A valine on a helix of the target, a DUF4160 domain-containing protein from Alphaproteobacteria, lay where both contacting helices of a 67-residue minibinder met the site. Nonpolar residues surrounded it, with charged and polar ones farther out. All structures and changes in binding described here were computed, and none was checked by experiment.

Target sequence: MPTIAEFDGIKILMYYQDHDPPHFHVEYGDCEALIRVADLALIEGDVPGRVLRRVNEWARTRQADLALNWVKCRSHVAPDRL

Starting binder sequence: AAEAALMVWVIRLLIARIQRERRQGMSGAQRRPAARPIAFLERIVARFPRSEQPEMQRLMRQLRLLL

Structure prediction before any mutation:
Amino acid sequence: MPTIAEFDGIKILMYYQDHDPPHFHVEYGDCEALIRVADLALIEGDVPGRVLRRVNEWARTRQADLALNWVKCRSHVAPDRL
Amino acid sequence: AAEAALMVWVIRLLIARIQRERRQGMSGAQRRPAARPIAFLERIVARFPRSEQPEMQRLMRQLRLLL
């Protein structure tokens, strides 16, 4: 399970050949969440509101990179660190 | 069909990002993106049925012209 970014105690990960829709995983302490790439919505799990805001802020300028990483992971090619 | 829509969406996102970066005056050298992402995307697009490829190929041409 590749880590594609890490900042402020937050890990961003993407699983190989995961289920649609395109999403990434957020880990913060004992909390986990899934975020949809297209609209950055929380689709599963829970993280503190400030963590969600920080993740959305980070992802807003990187949605194209995240989408490319999803295609890579779907093809079992290692995603890029962002 | 759903997978083709994903590819179209990905290529469009890349085009939009590069256009935005050009508006901001960022140099293409900072992104050195030409070989790796384009080659990967072309390989994936080529695996689709030919009937699904035209829009993806048009967008890939647009992406190449931006780089």
């Amino acid at each position: 399970m590749p880590t594609i970014a890490e900042f402020d105690g937050i890990k961003i990960l993407m699983y190989y050949q995961d289920h649609d829709p395109p999403h990434f995983h957020v880990e913060y302490g004992d909390c986990e969440a899934l975020i949809r790439v297209a609209d950055l919505a929380l689709i599963e799990g829970d993280v503190p509101g400030r963590v969600l805001r920080r993740v959305n802020e980070w992802a807003r300028t990187r949605q194209a990179d995240l989408a490319l990483n999803w295609v890579k992971c779907r093809s079992h090619v290692a995603p890029d660190r962002l | 069909a759903a997978e083709a829509a994903l590819m179209v969406w990905v290529i469009r996102l890349l085009i939009a990002r590069i256009q935005r970066e050009r508006r901001q005056g960022m140099s293409g050298a900072q992104r050195r993106p030409a070989a790796r992402p384009i080659a990967f995307l072309e390989r994936i697009v080529a695996r689709f049925p030919r009937s699904e490829q035209p829009e993806m190929q048009r967008l890939m041409r647009q992406l190449r012209l931006l780089l």

The starting binder served as the first working design. The first trial was Trp9Glu, at a helix 1 tryptophan that lay against target Pro22, Val37, Ala38 and Ala67. With this edit, recognition of the target was predicted to deteriorate sharply. Glutamate found no steady partner, and binder Leu6 lost target Trp70. A small, charged side chain probably could not cover this nonpolar patch, and tryptophan was retained.

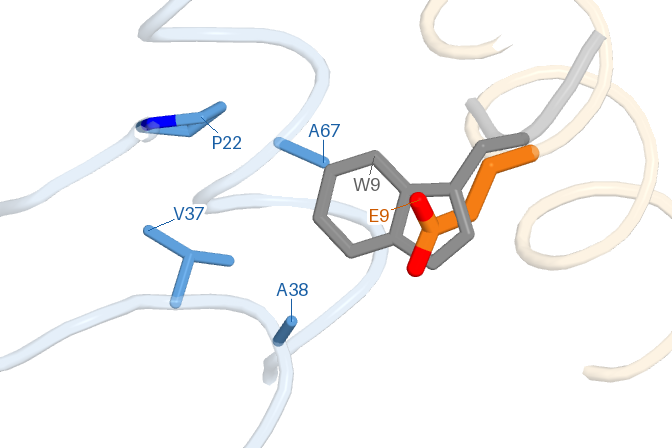
Trp9Glu beside target Pro22, Val37, Ala38 and Ala67, with the old side chain gray, the new one orange and target residues blue. In every panel, a dashed line is a polar contact in that particular model; the text follows the consensus of the predictions, so the two can differ.

Met7Trp replaced a helix 1 methionine that rested on target Val71. In this variant, the modelled interaction was disfavoured, and methionine stayed. Tryptophan still reached Val71, but binder Phe40 no longer did, suggesting that the bulky ring crowded a neighbour off their shared partner.

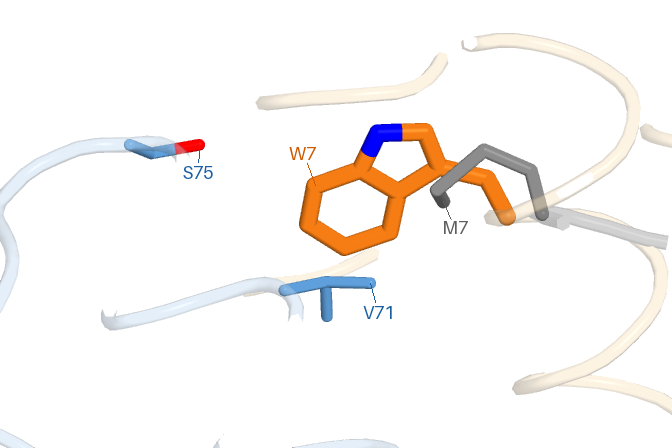
Met7Trp with target Val71 and Ser75.

Ile44Glu changed a helix 2 isoleucine that only grazed target Ser75. The edit favoured predicted binding and entered the working design. Glutamate formed a hydrogen bond to Ser75, and binder Val10 gained contact with target Leu68. A carboxylate likely suited the serine hydroxyl better than a hydrocarbon did.

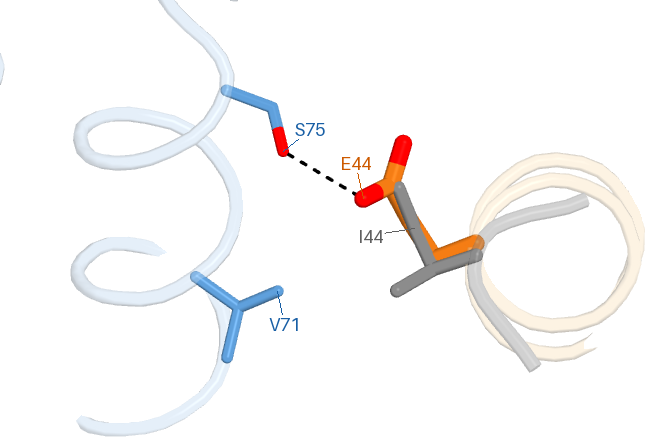
Ile44Glu with target Val71 and Ser75.

Phe40Val exchanged a helix 2 ring that spanned target Leu68, Val71, Lys72 and Val77. Recognition was expected to deteriorate, so the edit was set aside. Of those four partners, valine kept only Lys72, presumably because it was too short to bridge the surface.

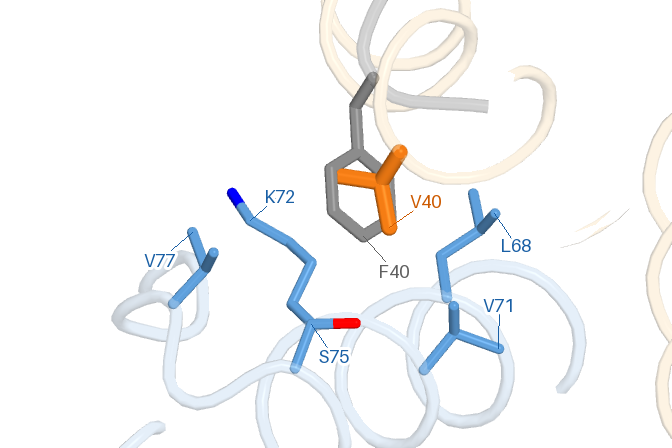
Phe40Val with target Leu68, Val71, Lys72, Ser75 and Val77.

Phe40Thr put threonine in place of the same broadly contacting ring. The computed interaction was strongly disfavoured, and phenylalanine remained. The variant could not be placed reliably on the target, leaving its contacts unknown. Threonine is about the size of valine, so its polarity may have compounded the loss of bulk.

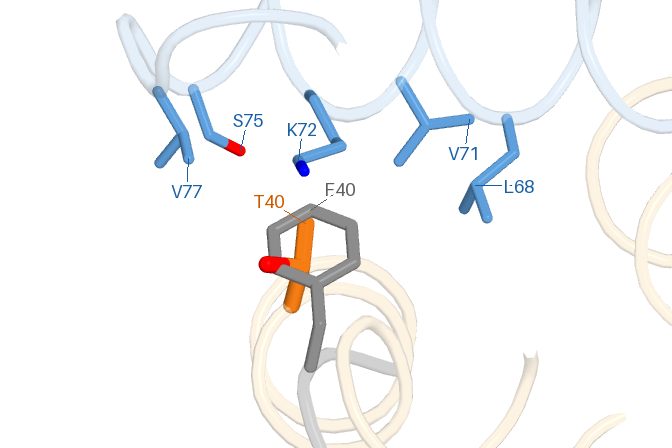
Phe40Thr with target Leu68, Val71, Lys72, Ser75 and Val77.

Glu44Asp shortened the side chain that was hydrogen-bonded to target Ser75. This edit disfavoured binding in the model and was dropped. Aspartate made the hydrogen bond too, so the contacts did not explain the difference, although the longer glutamate may have allowed better geometry.

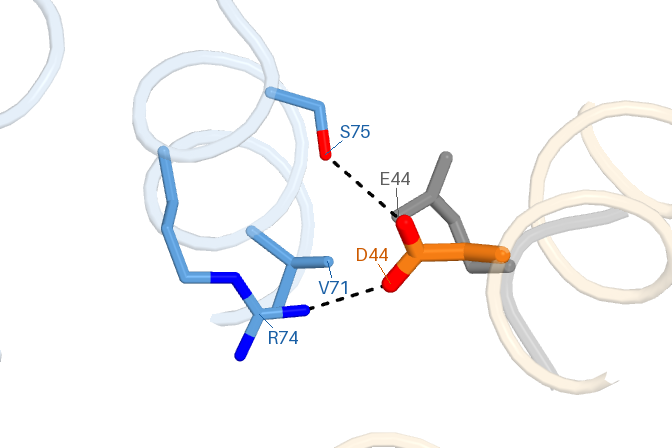
Glu44Asp with target Val71, Arg74 and Ser75.

Leu6Pro altered a helix 1 leucine seated against target Trp70 and Val71. Once the edit was made, predicted recognition fell steeply, and leucine was kept. Proline merely brushed target Asp20 and Arg74. Besides giving up the nonpolar contacts, it may have distorted the helix, since proline lacks a backbone amide hydrogen.

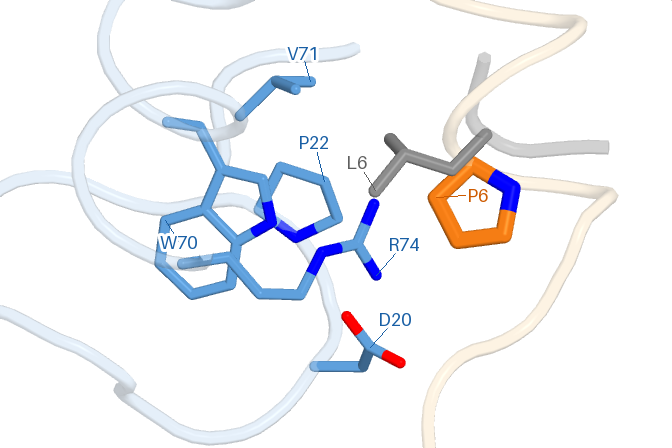
Leu6Pro with target Asp20, Pro22, Trp70, Val71 and Arg74.

Pro37Phe replaced a helix 2 proline that touched target Leu68. The modelled interaction was essentially unaffected, and the edit was not adopted. Phenylalanine kept Leu68 and also reached target Lys72 and Asp80. Both are charged, so a nonpolar ring probably gained little from meeting them.

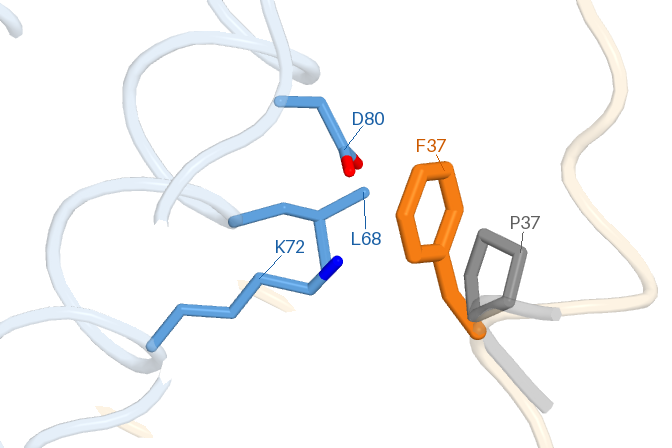
Pro37Phe with target Leu68, Lys72 and Asp80.

Arg17Val changed a helix 1 arginine that lay on target Ala64 and formed a salt bridge with target Asp65. The edit strongly disfavoured predicted binding and was discarded. Valine kept Ala64 but not the bridge, while binder Leu6, Val10 and Leu13 lost target Val71, Leu68 and Ala64, respectively. The cost likely combined a lost charge pair with a shift of helix 1.

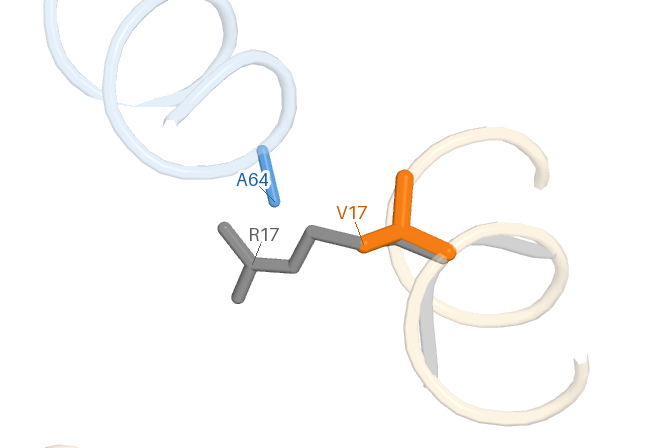
Arg17Val with target Ala64, the old binder superimposed on the new pose.

Pro37Asp returned to the proline resting on target Leu68. With this edit, recognition was predicted to improve, and it was carried forward alongside Ile44Glu. Aspartate maintained the Leu68 contact and formed a salt bridge with target Lys72. That attraction, perhaps helped by removing a proline from the helix, apparently outweighed the nearby like charge of target Asp80.

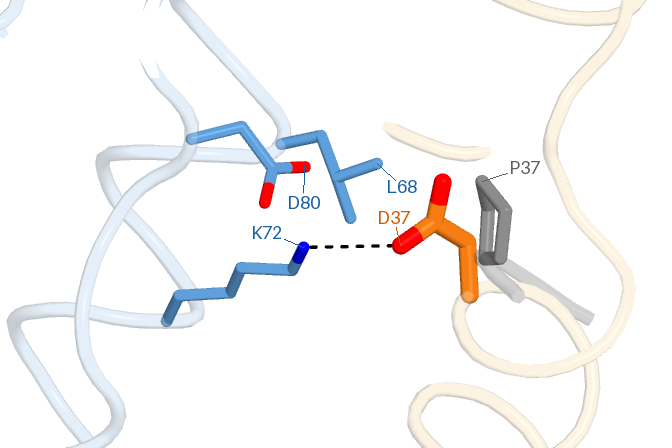
Pro37Asp with target Leu68, Lys72 and Asp80.

Val10Arg replaced a helix 1 valine nestled among target Ala67, Leu68 and Val71. In this variant, the computed interaction was heavily disfavoured, and valine stayed. No trustworthy arrangement of the complex emerged, but a long, charged side chain would plausibly fit poorly in this nonpolar space.

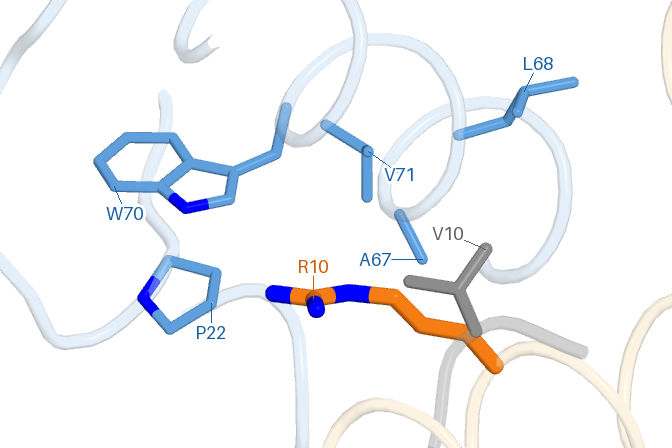
Val10Arg with target Pro22, Ala67, Leu68, Trp70 and Val71.

Arg36Lys exchanged a helix 2 arginine in marginal contact with target Asp80. The edit had a roughly neutral influence on predicted binding and was left out. Lysine formed a salt bridge with Asp80 but also approached target Lys72, so attraction and repulsion may have cancelled.

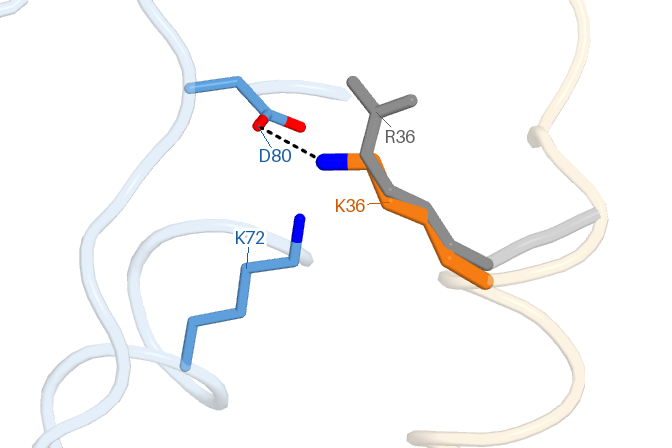
Arg36Lys with target Lys72 and Asp80.

Val10Ala trimmed the valine that met target Ala67, Leu68 and Val71. Recognition was expected to weaken, and the working design was unchanged. Alanine only skimmed Ala67 and Val71, and binder Leu6 traded target Trp70 and Val71 for Pro22. Together with the arginine result, this suggested a space suited to a medium-sized nonpolar group.

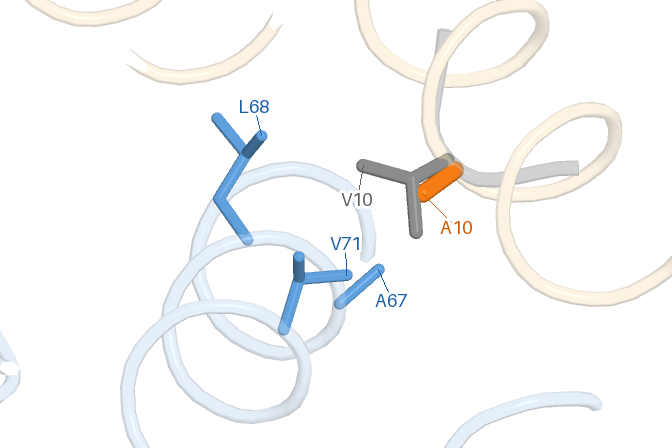
Val10Ala with target Ala67, Leu68 and Val71.

Trp9Arg revisited the tryptophan covering target Pro22, Val37, Ala38 and Ala67. The modelled interaction was disfavoured, and the edit was not kept. Arginine retained only Ala38. Its methylene groups may explain why it cost less than glutamate had in the starting binder, but neither charged residue reproduced the coverage of the ring.

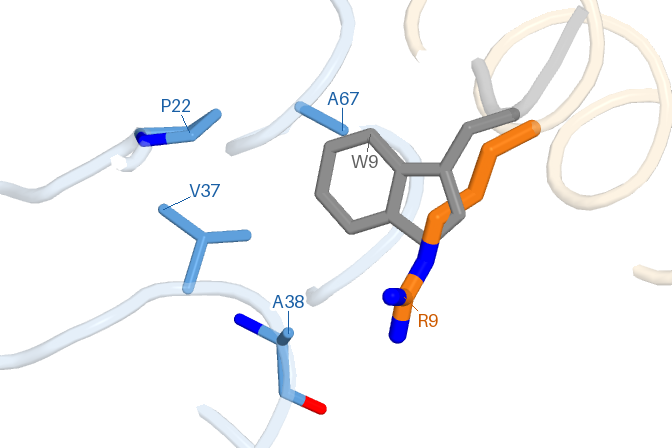
Trp9Arg with target Pro22, Val37, Ala38 and Ala67.

Pro33Lys changed a helix 2 proline that had no persistent contact with the target. The edit favoured computed binding and joined the working design. Lysine formed salt bridges with target Asp65 and Asp80, although binder Leu6 and Met7 lost target Val71. Its positive charge probably complemented both acids and may have eased their repulsion of binder Asp37, which now lay near each.

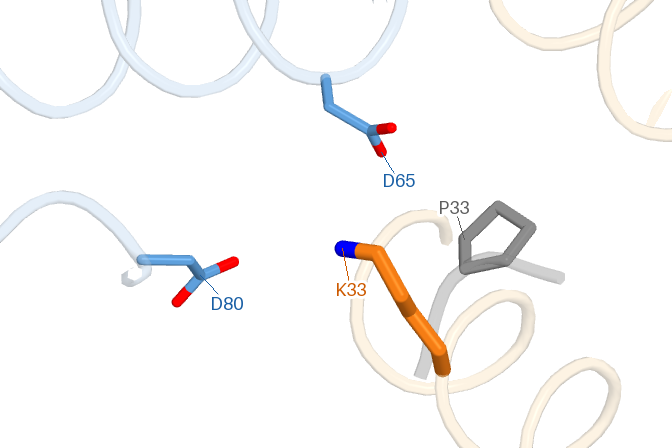
Pro33Lys with target Asp65 and Asp80.

Leu41Phe enlarged a helix 2 leucine that leaned on target Leu68. With this edit, recognition was predicted to deteriorate greatly, and leucine was retained. Phenylalanine reached both Leu68 and target Val71, and binder Met7 and Phe40 gained contacts. However, binder Leu6, Trp9 and Val10 lost target Trp70, Pro22 and Leu68, respectively, as though the ring had levered helix 1 out of position.

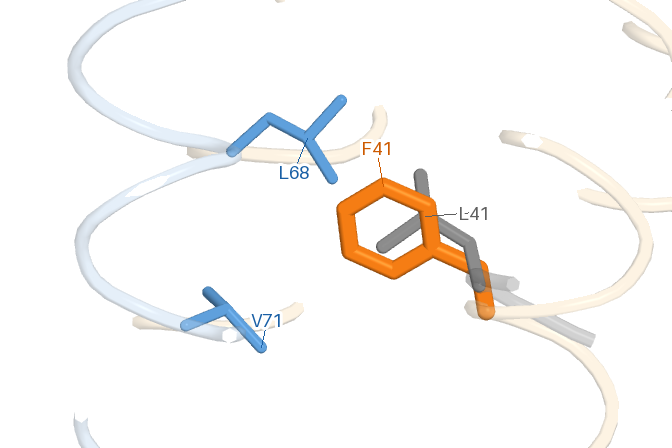
Leu41Phe with target Leu68 and Val71.

Arg17Gly removed the side chain that touched target Ala64 and paired with target Asp65. The predicted interaction was disfavoured, and arginine remained. Glycine made no lasting contact, and binder Lys33 lost its bridge to target Asp80. Both replacements of Arg17 gave up the Asp65 pairing, so the larger penalty for valine, seen in an earlier working design, may have reflected its added disturbance of helix 1.

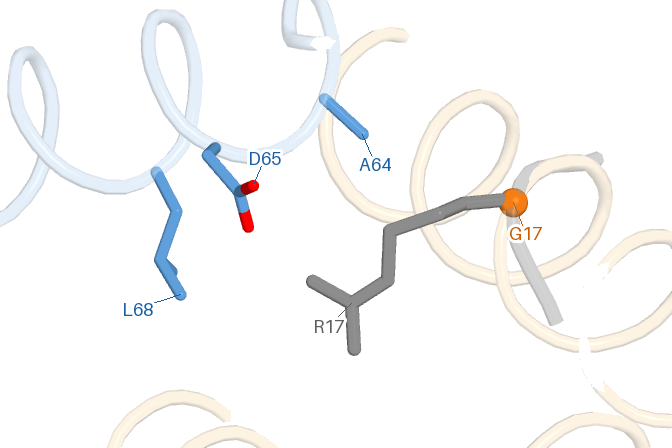
Arg17Gly with target Ala64, Asp65 and Leu68.

The best design of the series was Pro33Lys + Pro37Asp + Ile44Glu, which ranked far above the start in predicted binding and had a confidently modelled interface. In that model, binder Glu3 paired with target Arg74, and binder Glu44 rested on target Val71 while bonding to Ser75. Binder Asp37 still touched target Leu68, but its earlier bridge to Lys72 was not evident.

Final binder sequence: AAEAALMVWVIRLLIARIQRERRQGMSGAQRRKAARDIAFLEREVARFPRSEQPEMQRLMRQLRLLL

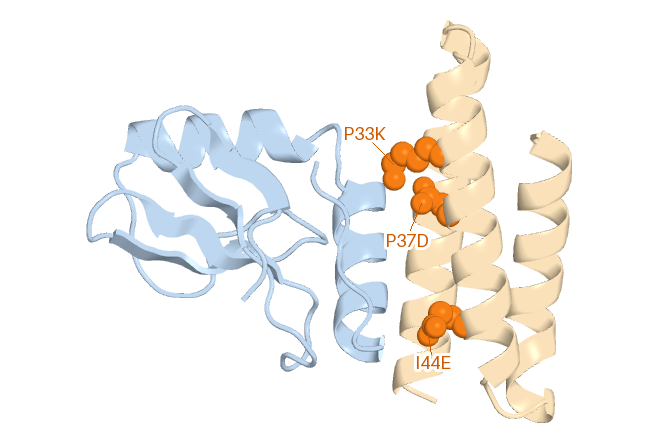
The final complex, with the target pale blue, the binder pale orange and side chains that differ from the start shown as orange spheres.

Overall, the predictions favoured a closely fitted nonpolar centre over target Ala67, Leu68, Trp70 and Val71 and the adjoining loops. On the binder, this meant broad aromatic rings at Trp9 and Phe40, a compact branched side chain at Val10, and leucines at positions 6 and 41. Around that centre, they favoured binder Arg17 facing target Asp65, binder Lys33 between target Asp65 and Asp80, aspartate at binder position 37, and glutamate rather than aspartate at position 44 for target Ser75. They disfavoured charged or smaller side chains in the centre, proline at position 6, loss of the arginine at 17, and larger rings at 7 or 41, even where those rings still touched the target.